# Changing a minibinder at the edge of a target's β-sheet

The starting design is a 73-residue minibinder that lays its second strand alongside a strand of its target, a phage infection protein from Lactobacillaceae. All structures and shifts in binding described here are computed, and none is confirmed by measurement.

Target sequence: MEADKVKAIFSTDEDGYITGYQQEFWDGKEWQTPFDTTDAVEVAPGDIDTIVMGATKLIDGQFVLDTSKQAELEAEANKVIPTPEQQMINALGLQNAQLAAKVTTLTEKLGGES

Starting binder: SNKVFSVRIRVFVIPEGEPDKDGEPYAPQDFVGKNLSEDEAKRFIAETVKRIKEVLKGKDDLTVKIEVEIEEN

Predicted complex (target, then binder):
């Protein structure tokens, strides 16, 4: 009885590498699972921290890192860099979504009083 | 264009009366998506925040911080 485990779901690409995940969180009183748990697995939170996105697979309940794939991803990241202007334009569009998420959270907390 | 984004949404729940005990909030939990188009990233953020708000509905005595980190690849 032993290692704390959390329910999580994982998204994978066509080759089975993990590209995303969602995990339950503790709210101080109970675990909250804001996702469909049909395909959820129980994993140790520390093991989730070891995931290298795009290079780790979940095989038989174990995270398996493909170090050759990891090296390939690192090489790709170093080869192509958008111009500073393109980076700023793209970041501004997504920063707007990020800001909207923060405002929505704050508004919901305050709107619970209306 | 085939621009892709990575999104990390980190949820911090701060129990009443405990935020400054040299302790952290409860261990933050991440919702992560990689290789998302711009539209997919926007939807991932909106849907994830919506679902978090839904499970926390009626829990007005919690302080919740949501951090969103976006990276273009």
């Amino acid at each position: 009885m032993e290692a704390d485990k959390v329910k999580a779901i994982f998204s994978t690409d066509e080759d089975g590498y993990i590209t995303g995940y969602q995990q339950e969180f503790w709210d101080g009183k109970e675990w909250q699972t804001p996702f469909d748990t049909t395909d959820a697995v129980e994993v140790a939170p520390g093991d989730i921290d070891t995931i290298v996105m795009g290079a780790t697979k979940l095989i038989d309940g174990q995270f398996v890192l493909d170090t050759s794939k990891q090296a390939e991803l690192e090489a790709e990241a170093n080869k192509v860099i958008p111009t500073p202007e393109q980076q700023m334009i793209n970041a501004l569009g997504l920063q707007n979504a990020q800001l909207a998420a923060k405002v929505t959270t704050l508004t919901e907390k305050l709107g619970g009083e209306s | 264009s085939n621009k892709v984004f990575s999104v990390r949404i980190r949820v911090f729940v701060i129990p009443e009366g405990e935020p400054d005990k040299d302790g952290e909030p409860y261990a933050p939990q991440d919702f992560v998506g990689k290789n998302l188009s711009e539209d997919e990233a926007k939807r991932f953020i909106a849907e994830t925040v919506k679902r978090i708000k839904e499970v926390l509905k009626g829990k007005d005595d919690l302080t919740v911080k949501i951090e969103v980190e976006i990276e273009e690849n």

Binder V32 and K34 pair, backbone to backbone, with target Y21 and T19. Binder V11, V13, I52, V55 and L56 gather around target F25, while the binder's third strand reaches the target's C-terminal region. Each variant is built on the best design so far, called the parent sequence.

## K65F

Binder K65, on the third strand, has no steady target contact. Is the K65F variant predicted to bind more strongly than the starting design?

Yes, and it becomes the parent sequence. F65 finds no steady partner either, and binder D30 stops touching target Y21, so the contacts do not explain the gain.

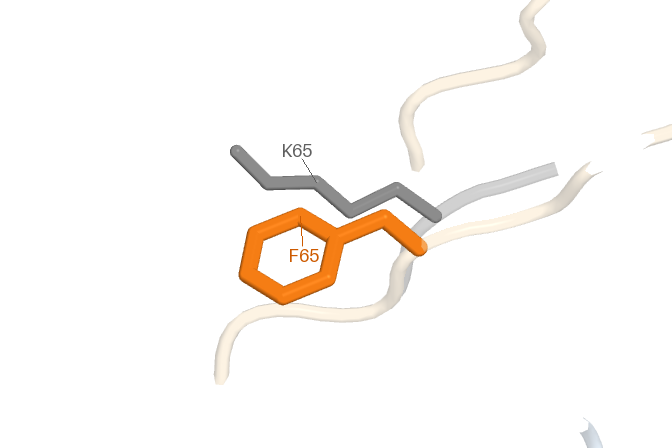
K65F, with the old side chain gray and the new one orange; target residues, blue in other close-ups, are too distant to draw. In every panel, a dashed line is a polar contact in that particular model; the discussion ignores those that don't recur across predictions.

## F31V

Binder F31, on the second strand, rests against target Q22, F25 and P34. Does F31V help or hurt predicted binding?

It hurts badly and is dropped. No reliable pose emerges, perhaps because valine cannot fill the ring's space in this strand arrangement.

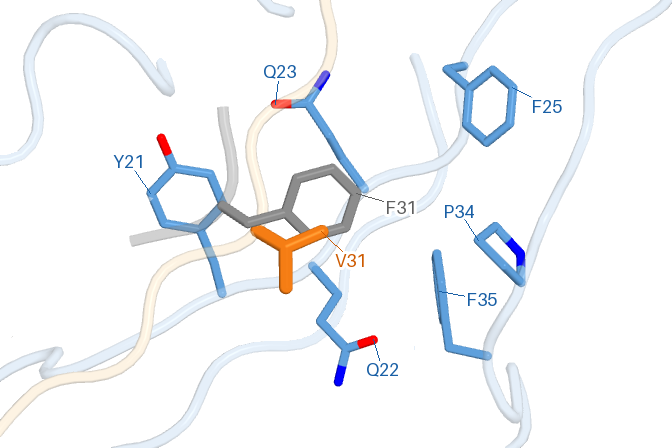
F31V among target Y21, Q22, Q23, F25, P34 and F35.

## D30E+K59Y+I70Y

Binder D30 hydrogen-bonds through its backbone to target Q23, binder loop residue K59 forms salt bridges with target D27 and E30, and binder I70 touches target L94. Does D30E+K59Y+I70Y give the target a stronger predicted partner?

No, a far weaker one, which cannot be placed with confidence. Tyrosine cannot replace lysine's charge, a plausible cost, although any of these changes could contribute.

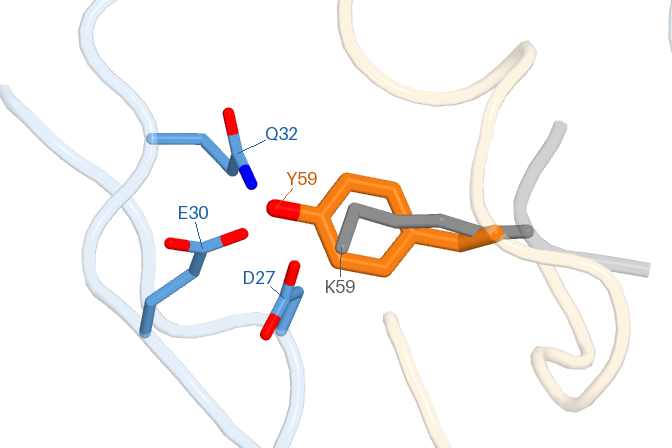
K59Y laid onto the parent's pose, near target D27, E30 and Q32.

## R51W+K59H+I70Q

Binder R51, on the helix, leans on target P34; binder K59 pairs with target D27 and E30, and binder I70 meets target L94. True or false: R51W+K59H+I70Q weakens predicted binding.

True, and severely. No dependable pose is found. Mostly neutral histidine probably gives up the salt bridges, but its effect cannot be separated from the others.

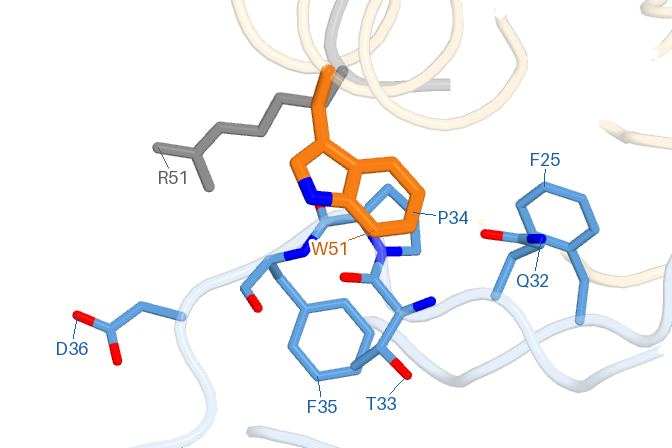
R51W laid onto the parent's pose, near target F25 and Q32 through D36.

## V13I+Y26P+K34R

Binder V13, on the first strand, touches target F25 and D27, and binder loop residue Y26 lies against target W26 through G28. Binder K34 pairs with target T19 and touches M53. Is V13I+Y26P+K34R deleterious to predicted binding?

Yes, so the parent sequence stays. The pose shifts: I13 keeps only target F25, P26 has no steady partner, and R34 leaves target T19 for the M53 backbone and L73. Losing both aromatic packing and strand pairing may explain the decline.

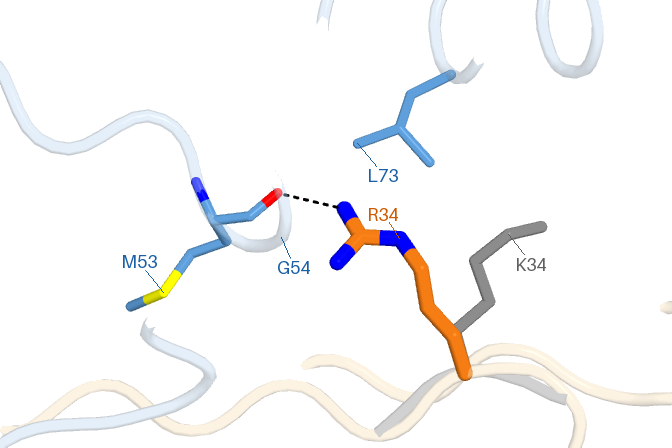
K34R near target M53, G54 and L73, with the parent laid onto the new pose.

## D30I

Binder D30, on the second strand, bonds through its backbone to target Q23. Put plainly, does D30I help or harm predicted binding?

It harms it greatly, leaving no trustworthy pose. Isoleucine could make the same backbone bond, so that contact does not account for the result.

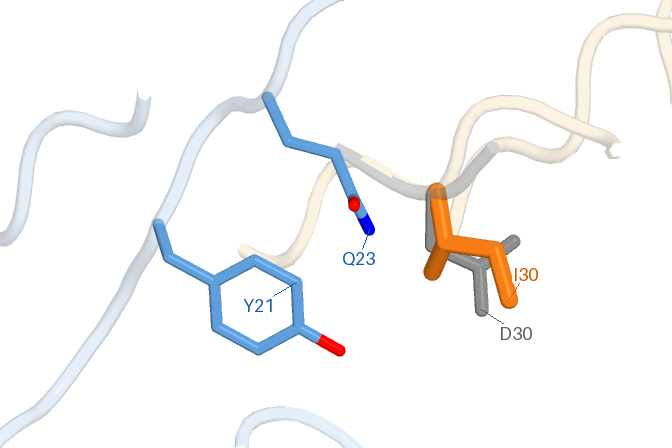
D30I laid onto the parent's pose, beside target Y21 and Q23.

## G33K

Binder G33, also on the second strand, only grazes target T19 and G20. Is the G33K variant predicted to bind more strongly than the parent sequence?

No, about equally, and it is not kept. K33 merely brushes target S11, T19, G20 and Q22, apparently adding little, while binder D30 loses its bond to target Q23.

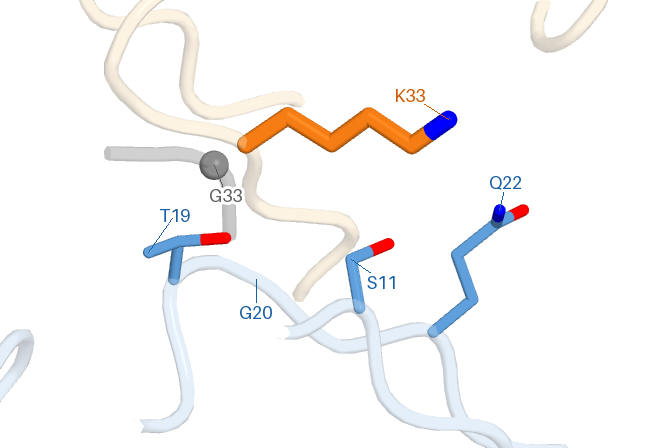
G33K near target S11, T19, G20 and Q22.

## V32A

Binder V32 pairs with the backbone of target Y21 and packs against Y21 and M53. Does V32A help or hurt predicted binding?

It helps and is carried forward. A32 keeps its contacts with target Y21 but releases M53. Binder Q29 gains a hydrogen bond to the target W26 backbone, and binder D30 now touches and bonds to target Y21. The smaller side chain may let its neighbours settle closer.

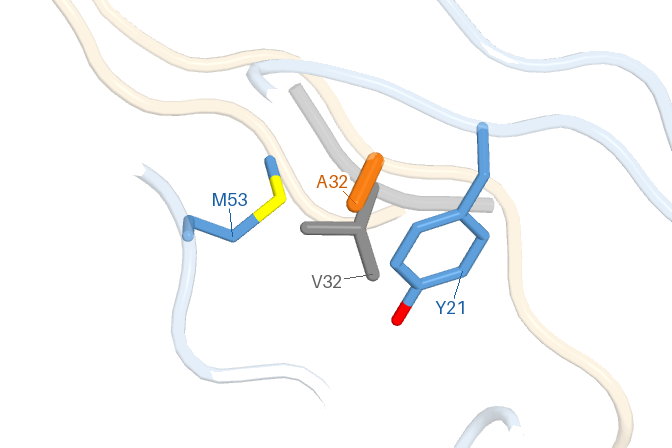
V32A beside target Y21 and M53.

## R8M+E72R

Binder R8, on the first strand, has no steady partner, and E72, on the third, skims target Q87 and N90. Does R8M+E72R give the target a stronger predicted partner?

No, a weaker one. M8 grazes target Y21, while R72 touches target P82 and bonds to Q86. The pose shifts, and binder Q29 and D30 lose hydrogen bonds to target W26, Y21 and Q23. Those central losses probably outweigh the peripheral gains.

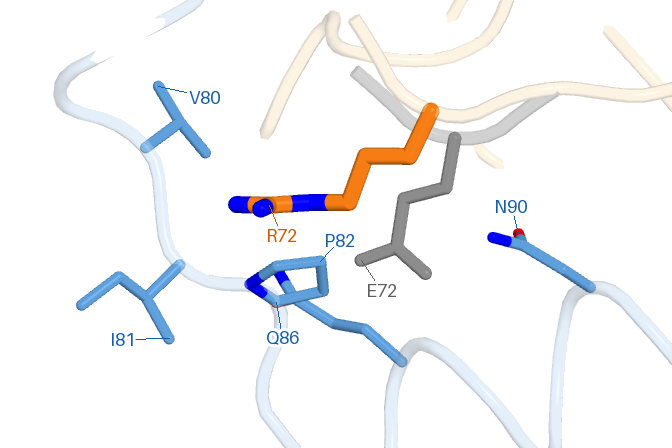
E72R near target P82, Q86 and N90, with the parent laid onto the new pose.

## F31V+N35L

Binder F31 sits against target Q22, F25 and P34, while N35, further along the same strand, hardly reaches target T19. True or false: F31V+N35L weakens predicted binding.

False: predicted binding strengthens, and both changes are kept. The strand pairing slips by one residue, so binder V31, G33 and L35 now pair with target Q23, Y21 and T19. V31 also touches target F25, and L35 covers target M53.

This new register probably suits valine, which fares badly in the earlier parent. Both N35L and the inherited V32A distinguish the two cases, so leucine alone cannot take the credit.

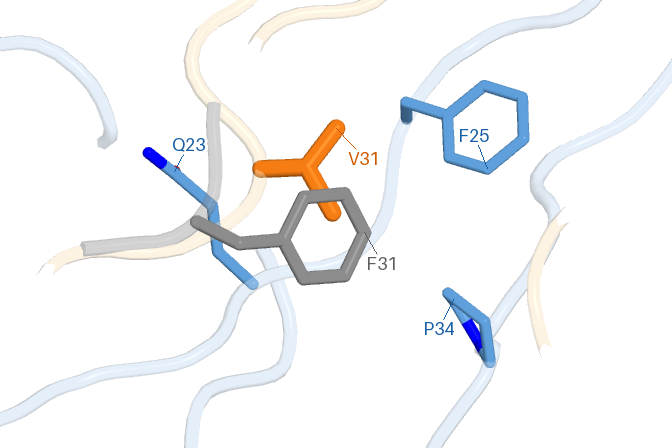
F31V near target Q23, F25 and P34, with the parent laid onto the new pose.

## V31H

Binder V31 pairs with target Q23 and touches F25. Is V31H deleterious to predicted binding?

Yes, strongly. H31 bonds to the target Q23 backbone and lies against Q22 and P34, much like the original phenylalanine. Binder A32 pairs with target Y21 again, suggesting that a ring here favors the old register.

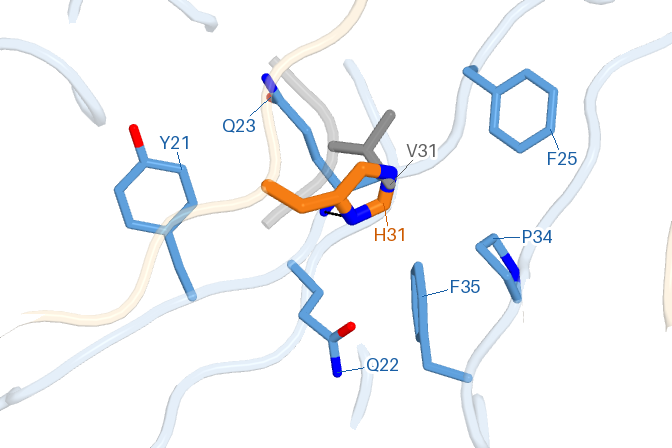
V31H among target Y21, Q22, Q23, F25, P34 and F35.

## A32N+K53Y

Binder A32 touches target Q22, and binder K53, on the helix, meets target T104 and forms a salt bridge with E108. Does A32N+K53Y help or harm predicted binding?

It harms it greatly. N32 still touches target Q22, but Y53 has no steady partner. In the shifted pose, binder F44 and I52 leave target Q22 and P34, respectively. Crowding at position 32, the lost salt bridge, or both could be responsible.

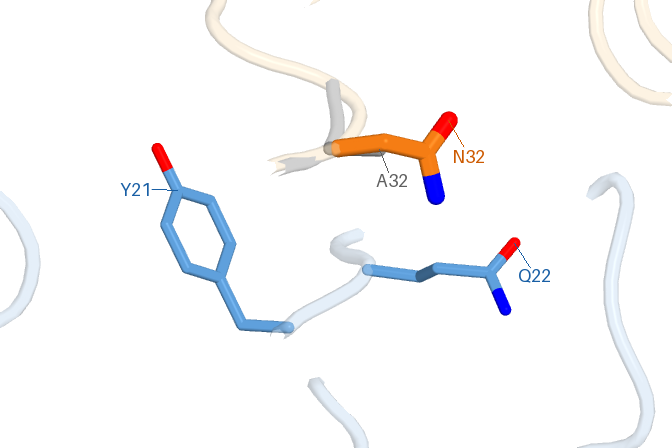
A32N beside target Y21 and Q22.

## F65K

Binder F65 now rests against target K109. Is the F65K variant predicted to bind more strongly than the parent sequence?

No, more weakly. K65 only brushes target T105, and the pose moves, costing contacts with target Q22, Q23 and F25. An aromatic residue may support the binder's sheet better, or lysine may be repelled by target K109.

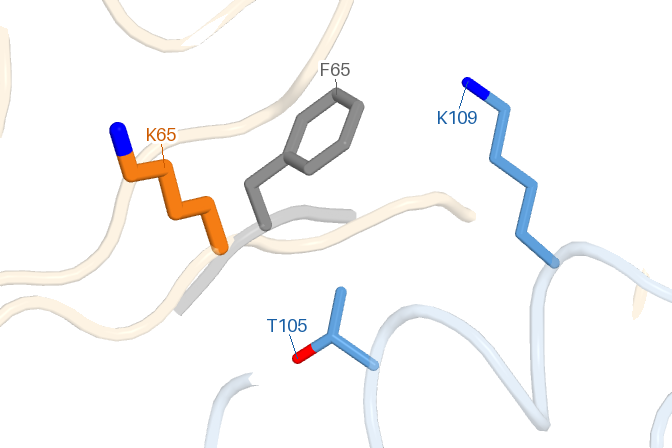
F65K near target T105 and K109.

## F65Y

The parent sequence still has F65 against target K109. Does F65Y help or hurt predicted binding?

Neither, so phenylalanine stays. The pose shifts and Y65 has no steady target contact, suggesting that the ring's value does not depend on touching target K109.

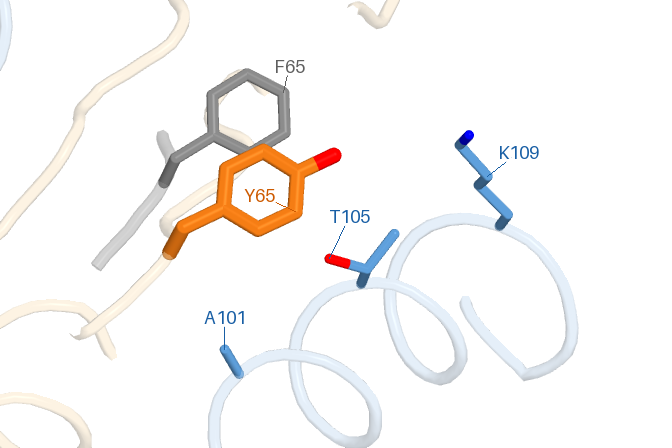
F65Y near target A101, T105 and K109.

## T48R+V68I+E72L

Binder T48, on the helix, lightly touches target Q22. On the binder's third strand, V68 contacts target Q98 and A101, and E72 hydrogen-bonds to target N90. Does T48R+V68I+E72L give the target a stronger predicted partner?

No, a much weaker one, without a reliable pose. Arginine may crowd target Q22, and leucine lacks glutamate's hydrogen-bonding side chain, but the cause is not isolated.

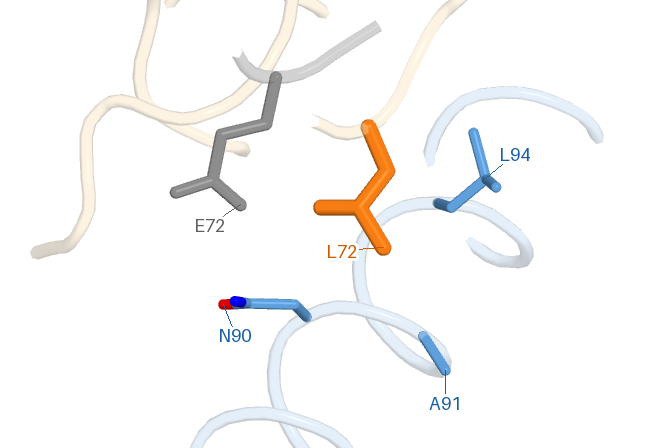
E72L near target N90, A91 and L94.

## V13I+D30I+G33K

Binder V13 touches target F25 and D27. Binder D30 bonds to target Y21 and Q23 but lies near the like-charged target D49, and binder G33 pairs with target Y21. True or false: V13I+D30I+G33K weakens predicted binding.

False: predicted binding improves, and all three changes are kept. I13 retains valine's partners, while I30 and K33 keep their backbone bonds and both pack against target Y21. Binder Y26 gains contact with target W26, and binder K34 bonds to target S11.

Relieving charge repulsion and covering the tyrosine ring may both contribute. Individually, in the earlier register, D30I is very harmful and G33K neutral, so their value probably depends on the surrounding sequence.

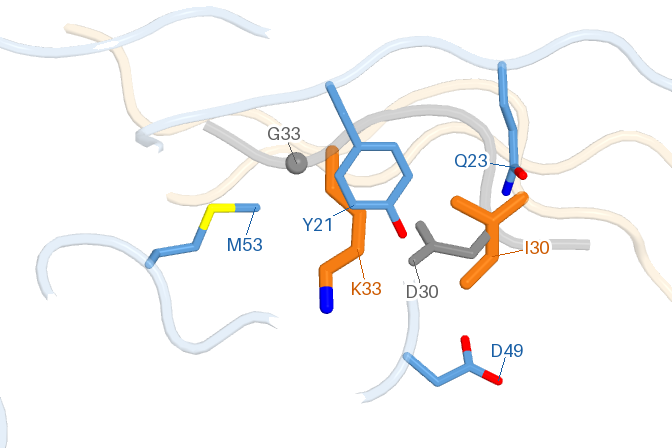
D30I and G33K near target Y21, Q23, D49 and M53.

## V13I+D30I+F31V+V32A+G33K+N35L+K65F

The best design overall carries these seven changes. It is predicted to bind far better than the start, with a confidently modelled interface.

Final binder: SNKVFSVRIRVFIIPEGEPDKDGEPYAPQIVAKKLLSEDEAKRFIAETVKRIKEVLKGKDDLTVFIEVEIEEN

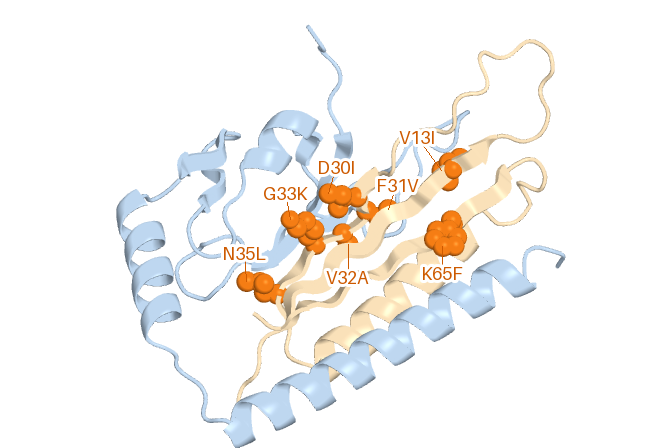
The final complex, with the target pale blue, the binder pale orange and the changed side chains as orange spheres.

The predictions favor a binder strand whose positions 31, 33 and 35 pair with target Q23, Y21 and T19. In that register, the favored combination is valine at 31, small alanine at 32, leucine at 35 against target M53, and isoleucine at 30 and lysine at 33 against target Y21.

Around that strand, they favor keeping hydrophobic binder residues 11, 13, 55 and 56 on target F25, the binder's helix on target P34, and binder Y26 on target W26. A positive charge at binder 59 suits target D27 and E30, though it is never changed alone. Away from the main interface, binder 65 does better with an aromatic ring than with lysine.

The predictions argue against histidine at binder 31, against trading central hydrogen bonds for peripheral contacts, and against assuming that a side chain suited to one strand register will suit another.